A phenylalanine on one of the target's helices, surrounded by three phenylalanines of the starting binder, marks this largely hydrophobic site. The target is a bacterial heme NO binding protein, and the binder is a 67-residue minibinder with three helices. All structures and effects on binding described here are computed, and none has been tested experimentally.

Target sequence: MKGIVFNFLEDVVSNRFGDDTWDDILEDAQVEGVYTTLGNYPDDELFKIVSAASKILHMPCQEVIRFFGQNSIPLMATAHPEFFSAHGNTRAFILALNTIIHPEVRKLYPDAQVPVFEFDTSSSNQLIITYSSPRKLCRFAQGLIEGTAAYFGETIELQHLACMQQGDPACILQVVFSTTSDQKEGK

Starting binder: GRPNKMAIAMFLGMIPDEKMREELFERFTKGFSPEEREKVREYYEFFYGGFYESDELERLEEEEASQ

Predicted complex (target, then binder):
Amino acid sequence: MKGIVFNFLEDVVSNRFGDDTWDDILEDAQVEGVYTTLGNYPDDELFKIVSAASKILHMPCQEVIRFFGQNSIPLMATAHPEFFSAHGNTRAFILALNTIIHPEVRKLYPDAQVPVFEFDTSSSNQLIITYSSPRKLCRFAQGLIEGTAAYFGETIELQHLACMQQGDPACILQVVFSTTSDQKEGK
Amino acid sequence: GRPNKMAIAMFLGMIPDEKMREELFERFTKGFSPEEREKVREYYEFFYGGFYESDELERLEEEEASQ
Repeated sequence: MKGIVFNFLEDVVSNRFGDDTWDDILEDAQVEGVYTTLGNYPDDELFKIVSAASKILHMPCQEVIRFFGQNSIPLMATAHPEFFSAHGNTRAFILALNTIIHPEVRKLYPDAQVPVFEFDTSSSNQLIITYSSPRKLCRFAQGLIEGTAAYFGETIELQHLACMQQGDPACILQVVFSTTSDQKEGK
Repeated sequence: GRPNKMAIAMFLGMIPDEKMREELFERFTKGFSPEEREKVREYYEFFYGGFYESDELERLEEEEASQ
């Protein structure tokens, strides 16, 4: 695992909860916590930090992973705004993955070695994302989508239609984009 | 059209096999400047770390459910 992963985790925690919280997490995880961006570190240090953060922040581990995905986006956008400037909204940004996964890539790796994405784009106010993988990627992916929506100033509702309830290797995410609506009826 | 650097980084981060990641990295970043390639690599390493947790997340959820 590259040190940059841990540097992002530190920045996310310190920005939200302060440096003392990050120090408490490192102490509970029993790791030295000295990470240089280009350094290589044992993968299990990430697990130890996530488990410690779960205890200290009073969040299930899956919510910690979602939190990291969500709060990493504004840090990336501040450091490298050019990565986001090509798209005007979250829907377009997510659909950019569809342009990467094309027949040429599938010819190189004909078996299920690469993620396969399917997008239901039939409604302009939602996106249904199906990705087929031997592993569930749902929590981090959810966080990334939520963080991207916040970056573009968009309100979304995100539901897991398949991977949380059935244990299937496929994840199905429904993302509903709320626009400003005069039909909101909260009286 | 023009490949989105963040979409490249996210996609590469989902691939568990290192040889496959490096081969696709070279394909997707062909013609990028050295500075652009470094930025893409930096972020795909971050996404790889976040997606590493897919196996650990499933294991931890099973442990919580069995409490």

That central target residue is Phe140. Each variant is built on and compared with the baseline, the best design up to that point.

The first variant, F47Y, adds a hydroxyl to binder Phe47, which lies in helix 3 against target Met76, Phe140 and Leu144. The resulting complex is predicted to be looser than the baseline. Tyrosine keeps those neighbors but gains no hydrogen bond, so its hydroxyl probably sits poorly in this nonpolar patch.

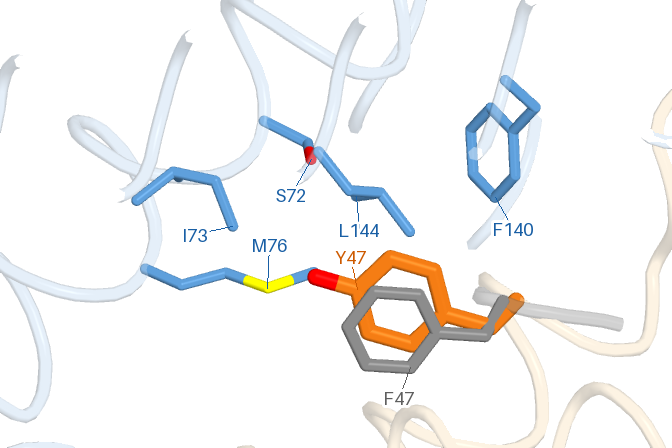
F47Y beside target Met76, Phe140 and Leu144, with the old side chain gray, the new one orange and target residues blue. Throughout, dashed lines are the polar contacts of just the one model drawn; a bond that most other predictions lack is treated as absent in the text.

Y52K replaces a helix 3 tyrosine that rests against target Asp43. It greatly strengthens predicted binding and enters the baseline. Lys52 forms a salt bridge with Asp43, and a positive charge likely suits the carboxylate better than an aromatic ring does.

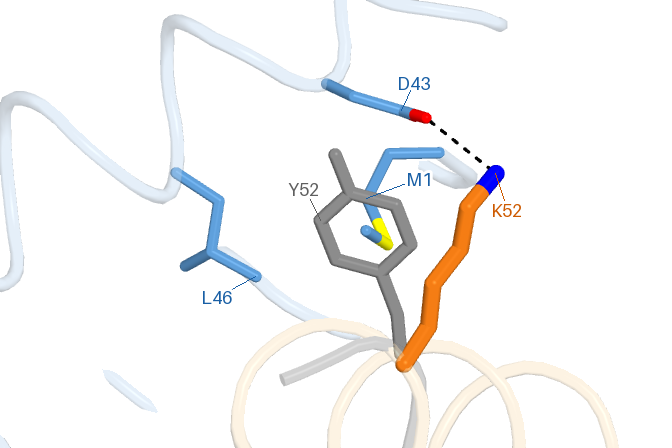
Y52K with target Met1, Asp43 and Leu46.

L60Y enlarges binder Leu60, which contacts target Phe47 from late in helix 3. With it in place, the binder is expected to underperform the baseline. Tyrosine reaches the same partner, but binder Phe51 and Ser54 lose contact with target Cys138, suggesting that the ring displaces the helix.

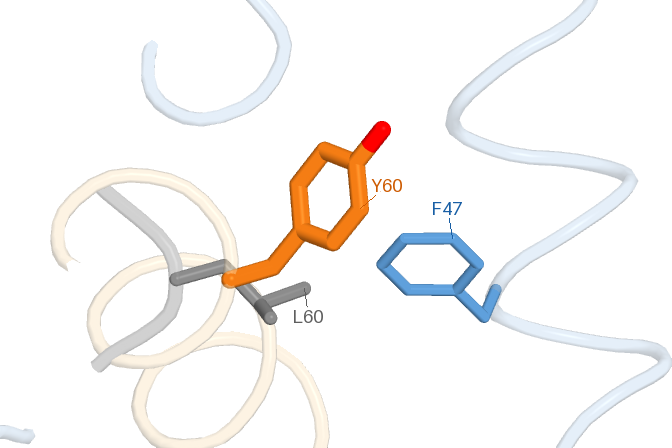
L60Y with target Phe47.

A7T and G50M change two small binder residues: Ala7 in helix 1 grazes target Phe93 and Ile101, and Gly50 in helix 3 grazes Ile65 and Phe140. Predicted binding strength stays about the same, and neither is kept. Thr7 meets target Ala96 and Leu97, while Met50 reaches Val5, Leu9, Leu46, Phe68 and Phe140. The contacts do not explain why this extra packing brings no gain.

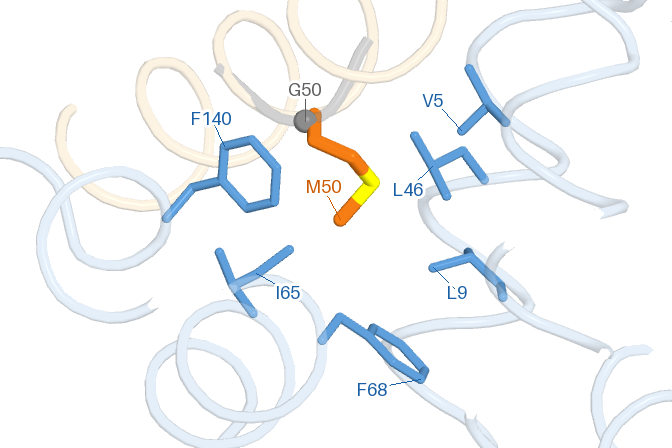
G50M among target Val5, Leu9, Leu46, Phe68 and Phe140.

N4S alters the binder's opening loop, where Asn4 touches target Ala86, His87 and Phe93, and K39R alters a helix 3 lysine lying against His80 and Phe83. The complex is likely tighter than the baseline, and both substitutions are carried forward. Ser4 hydrogen-bonds to target His87 and the Phe83 backbone, and Arg39 to His80. These polar contacts may secure the rim of the hydrophobic patch, though neither substitution can be credited alone.

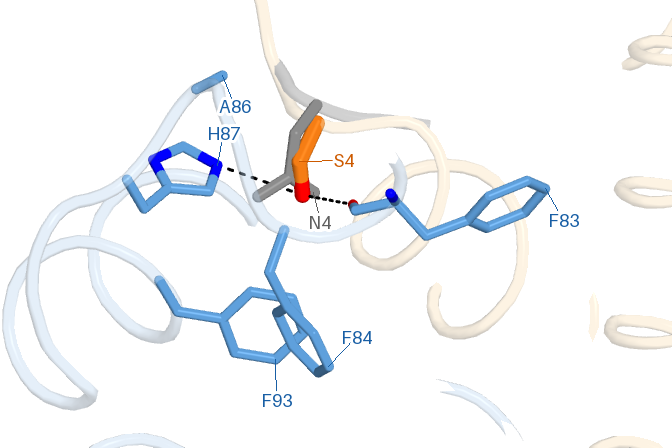
N4S with target Phe83, Phe84, Ala86, His87 and Phe93.

G49S and L57Y both fall in helix 3. Binder Gly49 only brushes target Met1, Val5 and Leu46, whereas Leu57 nestles among Phe47, Cys61, Gln62 and Ile65. The pair weakens modeled binding. Ser49 contacts target Met1 and Val5, and Tyr57 adds a hydrogen bond to Ser51, but binder Ser54 loses target Ile65. Crowding by the ring is one possible cause.

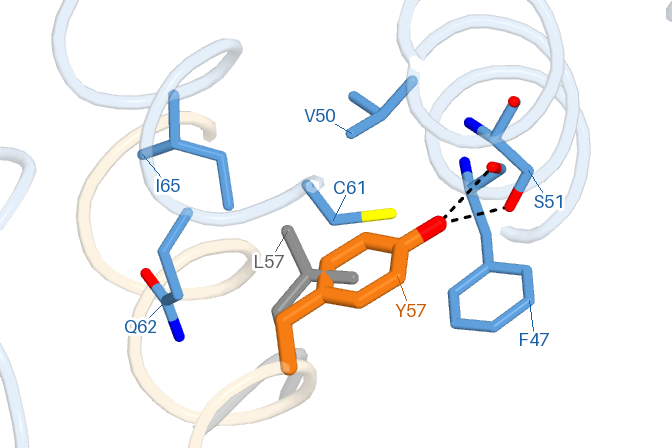
L57Y with target Phe47, Val50, Ser51, Cys61 and Ile65.

R59E and E61K reverse two charges in helix 3, where Arg59 has no stable target partner and Glu61 lightly touches target Gln62 and Arg139. This binder is predicted to fall short of the baseline. Glu59 also finds no partner, and Lys61 only skims Gln62. Repulsion between Lys61 and Arg139 could contribute, but the contacts give no firm explanation.

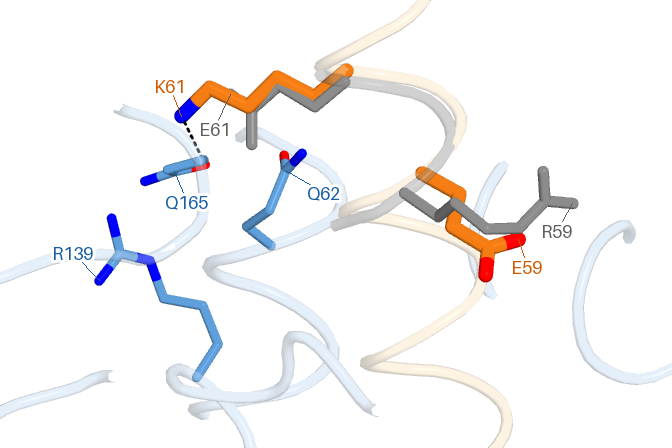
E61K and R59E near target Gln62, Arg139 and Gln165.

A7M and S54Y enlarge two binder side chains. Ala7 touches target Phe93, while Ser54, in helix 3, fits against Ile65, Cys138 and Phe140 and hydrogen-bonds to the backbone of Arg139 and Phe140. Predicted binding strength drops sharply. Met7 extends to target Ile94, Leu97 and Ile101, and Tyr54 gives up the backbone bonds for one to Gln165. Losing that close fit is a plausible cause, although Met7 may share responsibility.

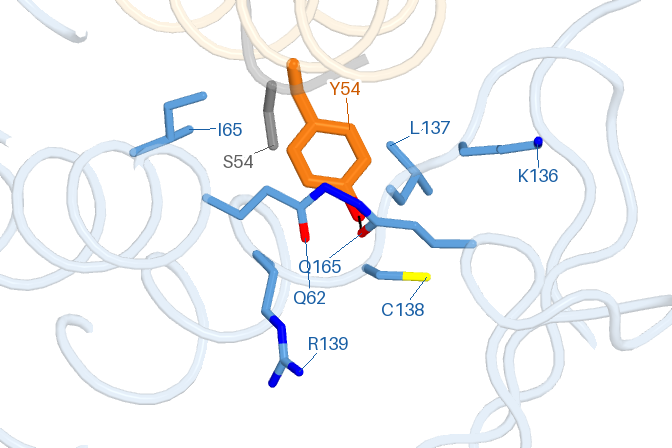
S54Y with target Gln62, Ile65, Cys138, Arg139 and Gln165.

L24F changes a helix 2 leucine resting on target Val105 and Tyr109. The complex is likely no different in strength from the baseline, which is retained. Phenylalanine keeps both partners and adds target Leu108, so this surface appears to accept either hydrophobic shape.

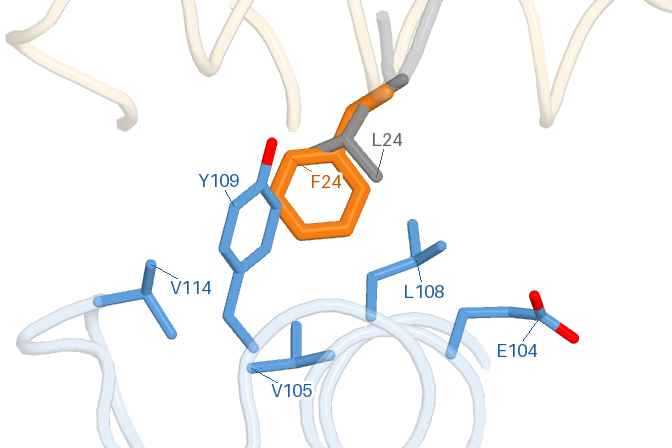
L24F with target Val105, Leu108 and Tyr109.

M6I and G49I introduce isoleucines at binder Met6, which sits in helix 1 among target Met76, Phe83, Phe84 and Phe93, and at the lightly engaged Gly49. Together they weaken predicted binding. Ile49 contacts target Met1, Val5, Asp43 and Leu46, while Ile6 no longer reaches Met76. The shorter, branched side chain may fit this pocket less well, though its effect is not isolated.

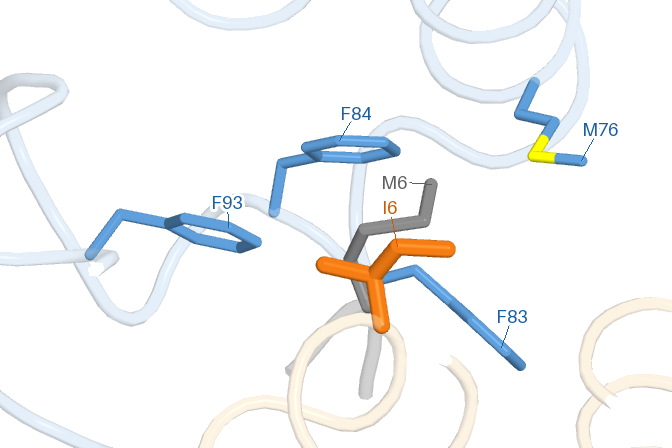
M6I with target Met76, Phe83, Phe84 and Phe93.

L60Y returns on the current baseline, where binder Leu60 still lies against target Phe47. The variant is again expected to underperform. Tyr60 keeps that contact, but binder Phe51 and Ser54 once more lose target Cys138, and Ser54 also loses Ile65. The repetition supports the idea that this ring disturbs packing further along the helix.

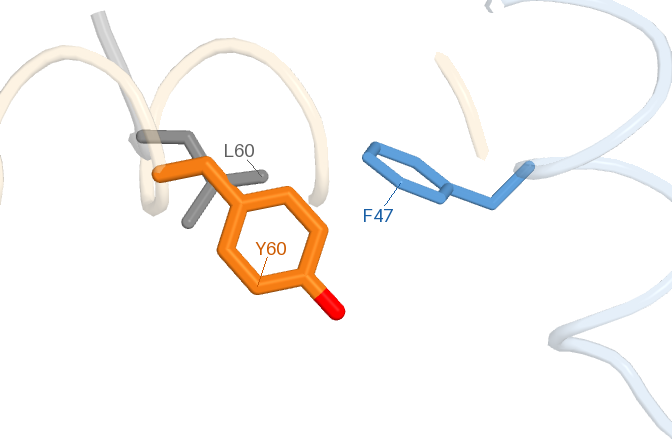
L60Y with target Phe47.

E64Y replaces a glutamate near the end of helix 3 that has no lasting target contact. Computed binding strength declines. Tyr64 makes no steady contact either, while binder Ser4 and Ser54 each lose a hydrogen bond to the target backbone. How this remote substitution would cause that is unclear.

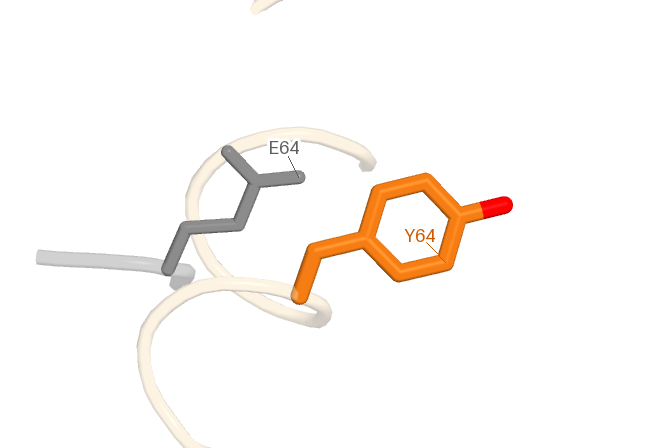
E64Y, with no target residue close enough to be drawn.

G49Q and E61Q place glutamines at two marginal binder positions, Gly49 near target Met1, Val5 and Leu46, and Glu61 near Gln62 and Arg139. The complex is predicted to be about as tight as the baseline, and neither is adopted. Gln49 rests on target Met1 and Val5, and Gln61 hardly touches Gln62. Neither forms a hydrogen bond to the target, which may explain the lack of gain.

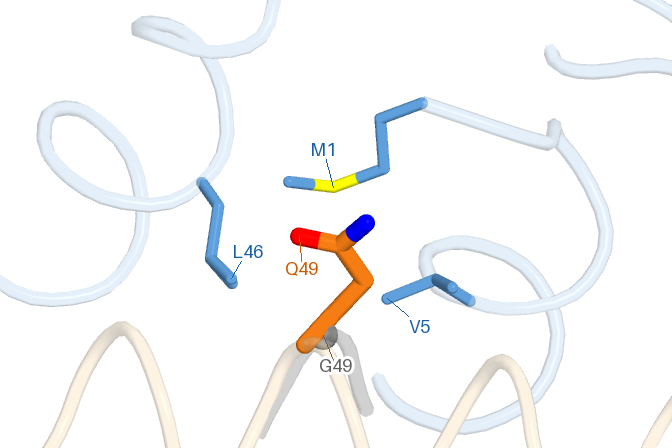
G49Q with target Met1, Val5 and Leu46.

S4A removes the hydroxyl of binder Ser4, which touches target Phe84 and hydrogen-bonds to His87 and the Phe83 backbone. It leaves predicted binding essentially unchanged, and serine stays. Ala4 contacts target Phe84 and Phe93 and keeps the bond from its own backbone to His87. The hydroxyl therefore seems dispensable.

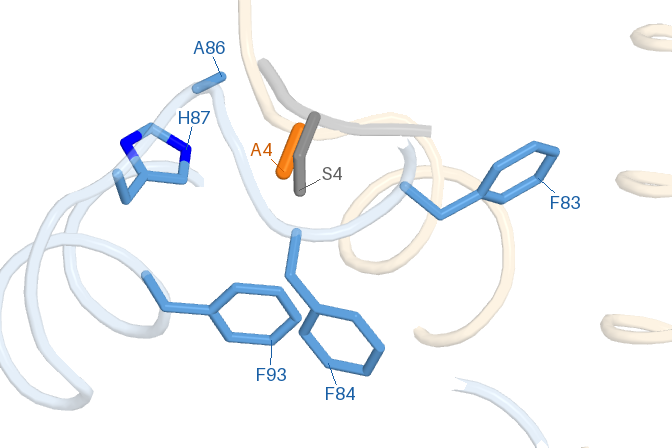
S4A with target Phe83, Phe84, His87 and Phe93.

M6W and V40T change binder Met6, in its pocket of target Met76, Phe83, Phe84 and Phe93, and Val40, which leans on Phe83 from helix 3. With both in place, the modeled binder underperforms the baseline. Trp6 adds target Ile73 but loses the backbone hydrogen bond to Phe83, and Thr40 scarcely reaches that residue. Either the bulky ring or the more polar threonine could loosen the hold on Phe83.

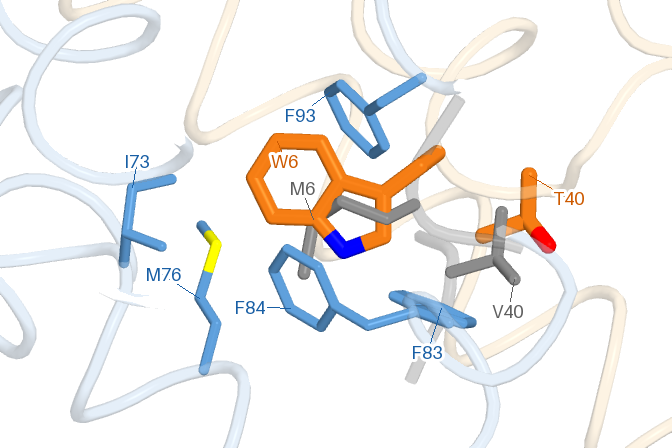
M6W and V40T with target Ile73, Met76, Phe83, Phe84 and Phe93.

G1L and E53W replace the binder's first residue, which has no steady contact, and Glu53, which lies in helix 3 against target Leu46, Phe47 and Ile65. Predicted binding strength falls. Leu1 just grazes target Ile100, and Trp53 reaches further, to Leu9, Val50, Val64 and Phe68. Binder Ser54 loses its bond to the Phe140 backbone, so the tryptophan may gain packing at its neighbor's expense.

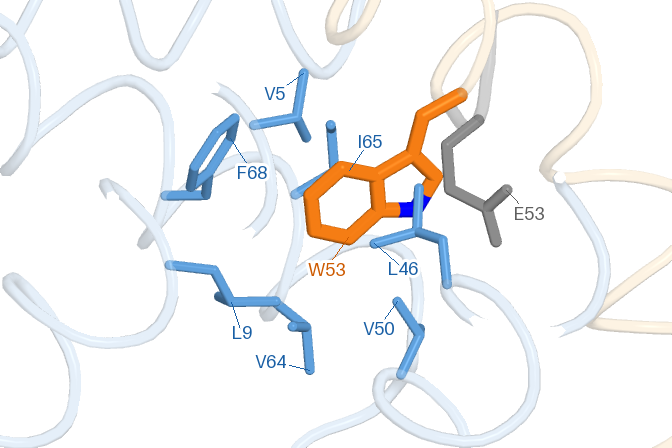
E53W among target Leu9, Leu46, Val50, Val64, Ile65 and Phe68.

The best design overall carries N4S, K39R and Y52K. It is predicted to bind far better than the starting binder, with a confidently modeled interface.

Final binder: GRPSKMAIAMFLGMIPDEKMREELFERFTKGFSPEERERVREYYEFFYGGFKESDELERLEEEEASQ

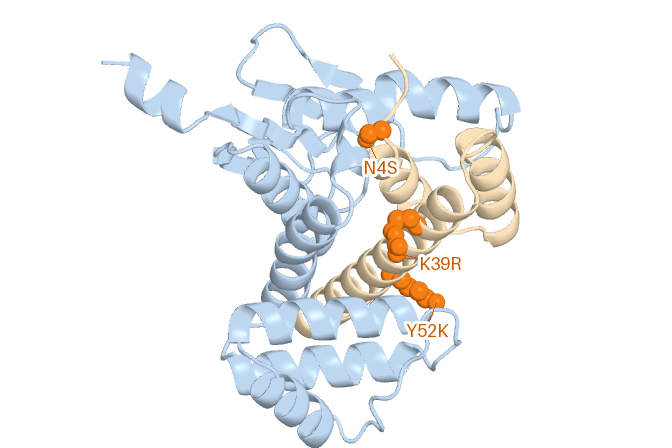
The final complex, with the target pale blue, the binder pale orange and side chains that differ from the start as orange spheres.

For this target, the predictions favor a hydrophobic core with well-placed polar partners around it. Binder Phe46, Phe47 and Phe51 surround target Phe140, Met6 occupies the pocket by Met76 and Phe83, and leucine or phenylalanine at position 24 covers Val105 and Tyr109. The clearest predicted gain comes from lysine at binder position 52, opposite target Asp43. The models also favor a small residue at position 4 together with arginine at 39, and keeping Ser54 against the target backbone at Arg139 and Phe140.

They disfavor tyrosine at binder positions 47, 60 and 64. Large aromatics at 6, 53, 54 and 57 also warrant caution, although each appears only alongside another substitution. Added hydrophobic contact does not by itself improve predicted binding here, and it often comes with a loss of the close fit around binder Ser54.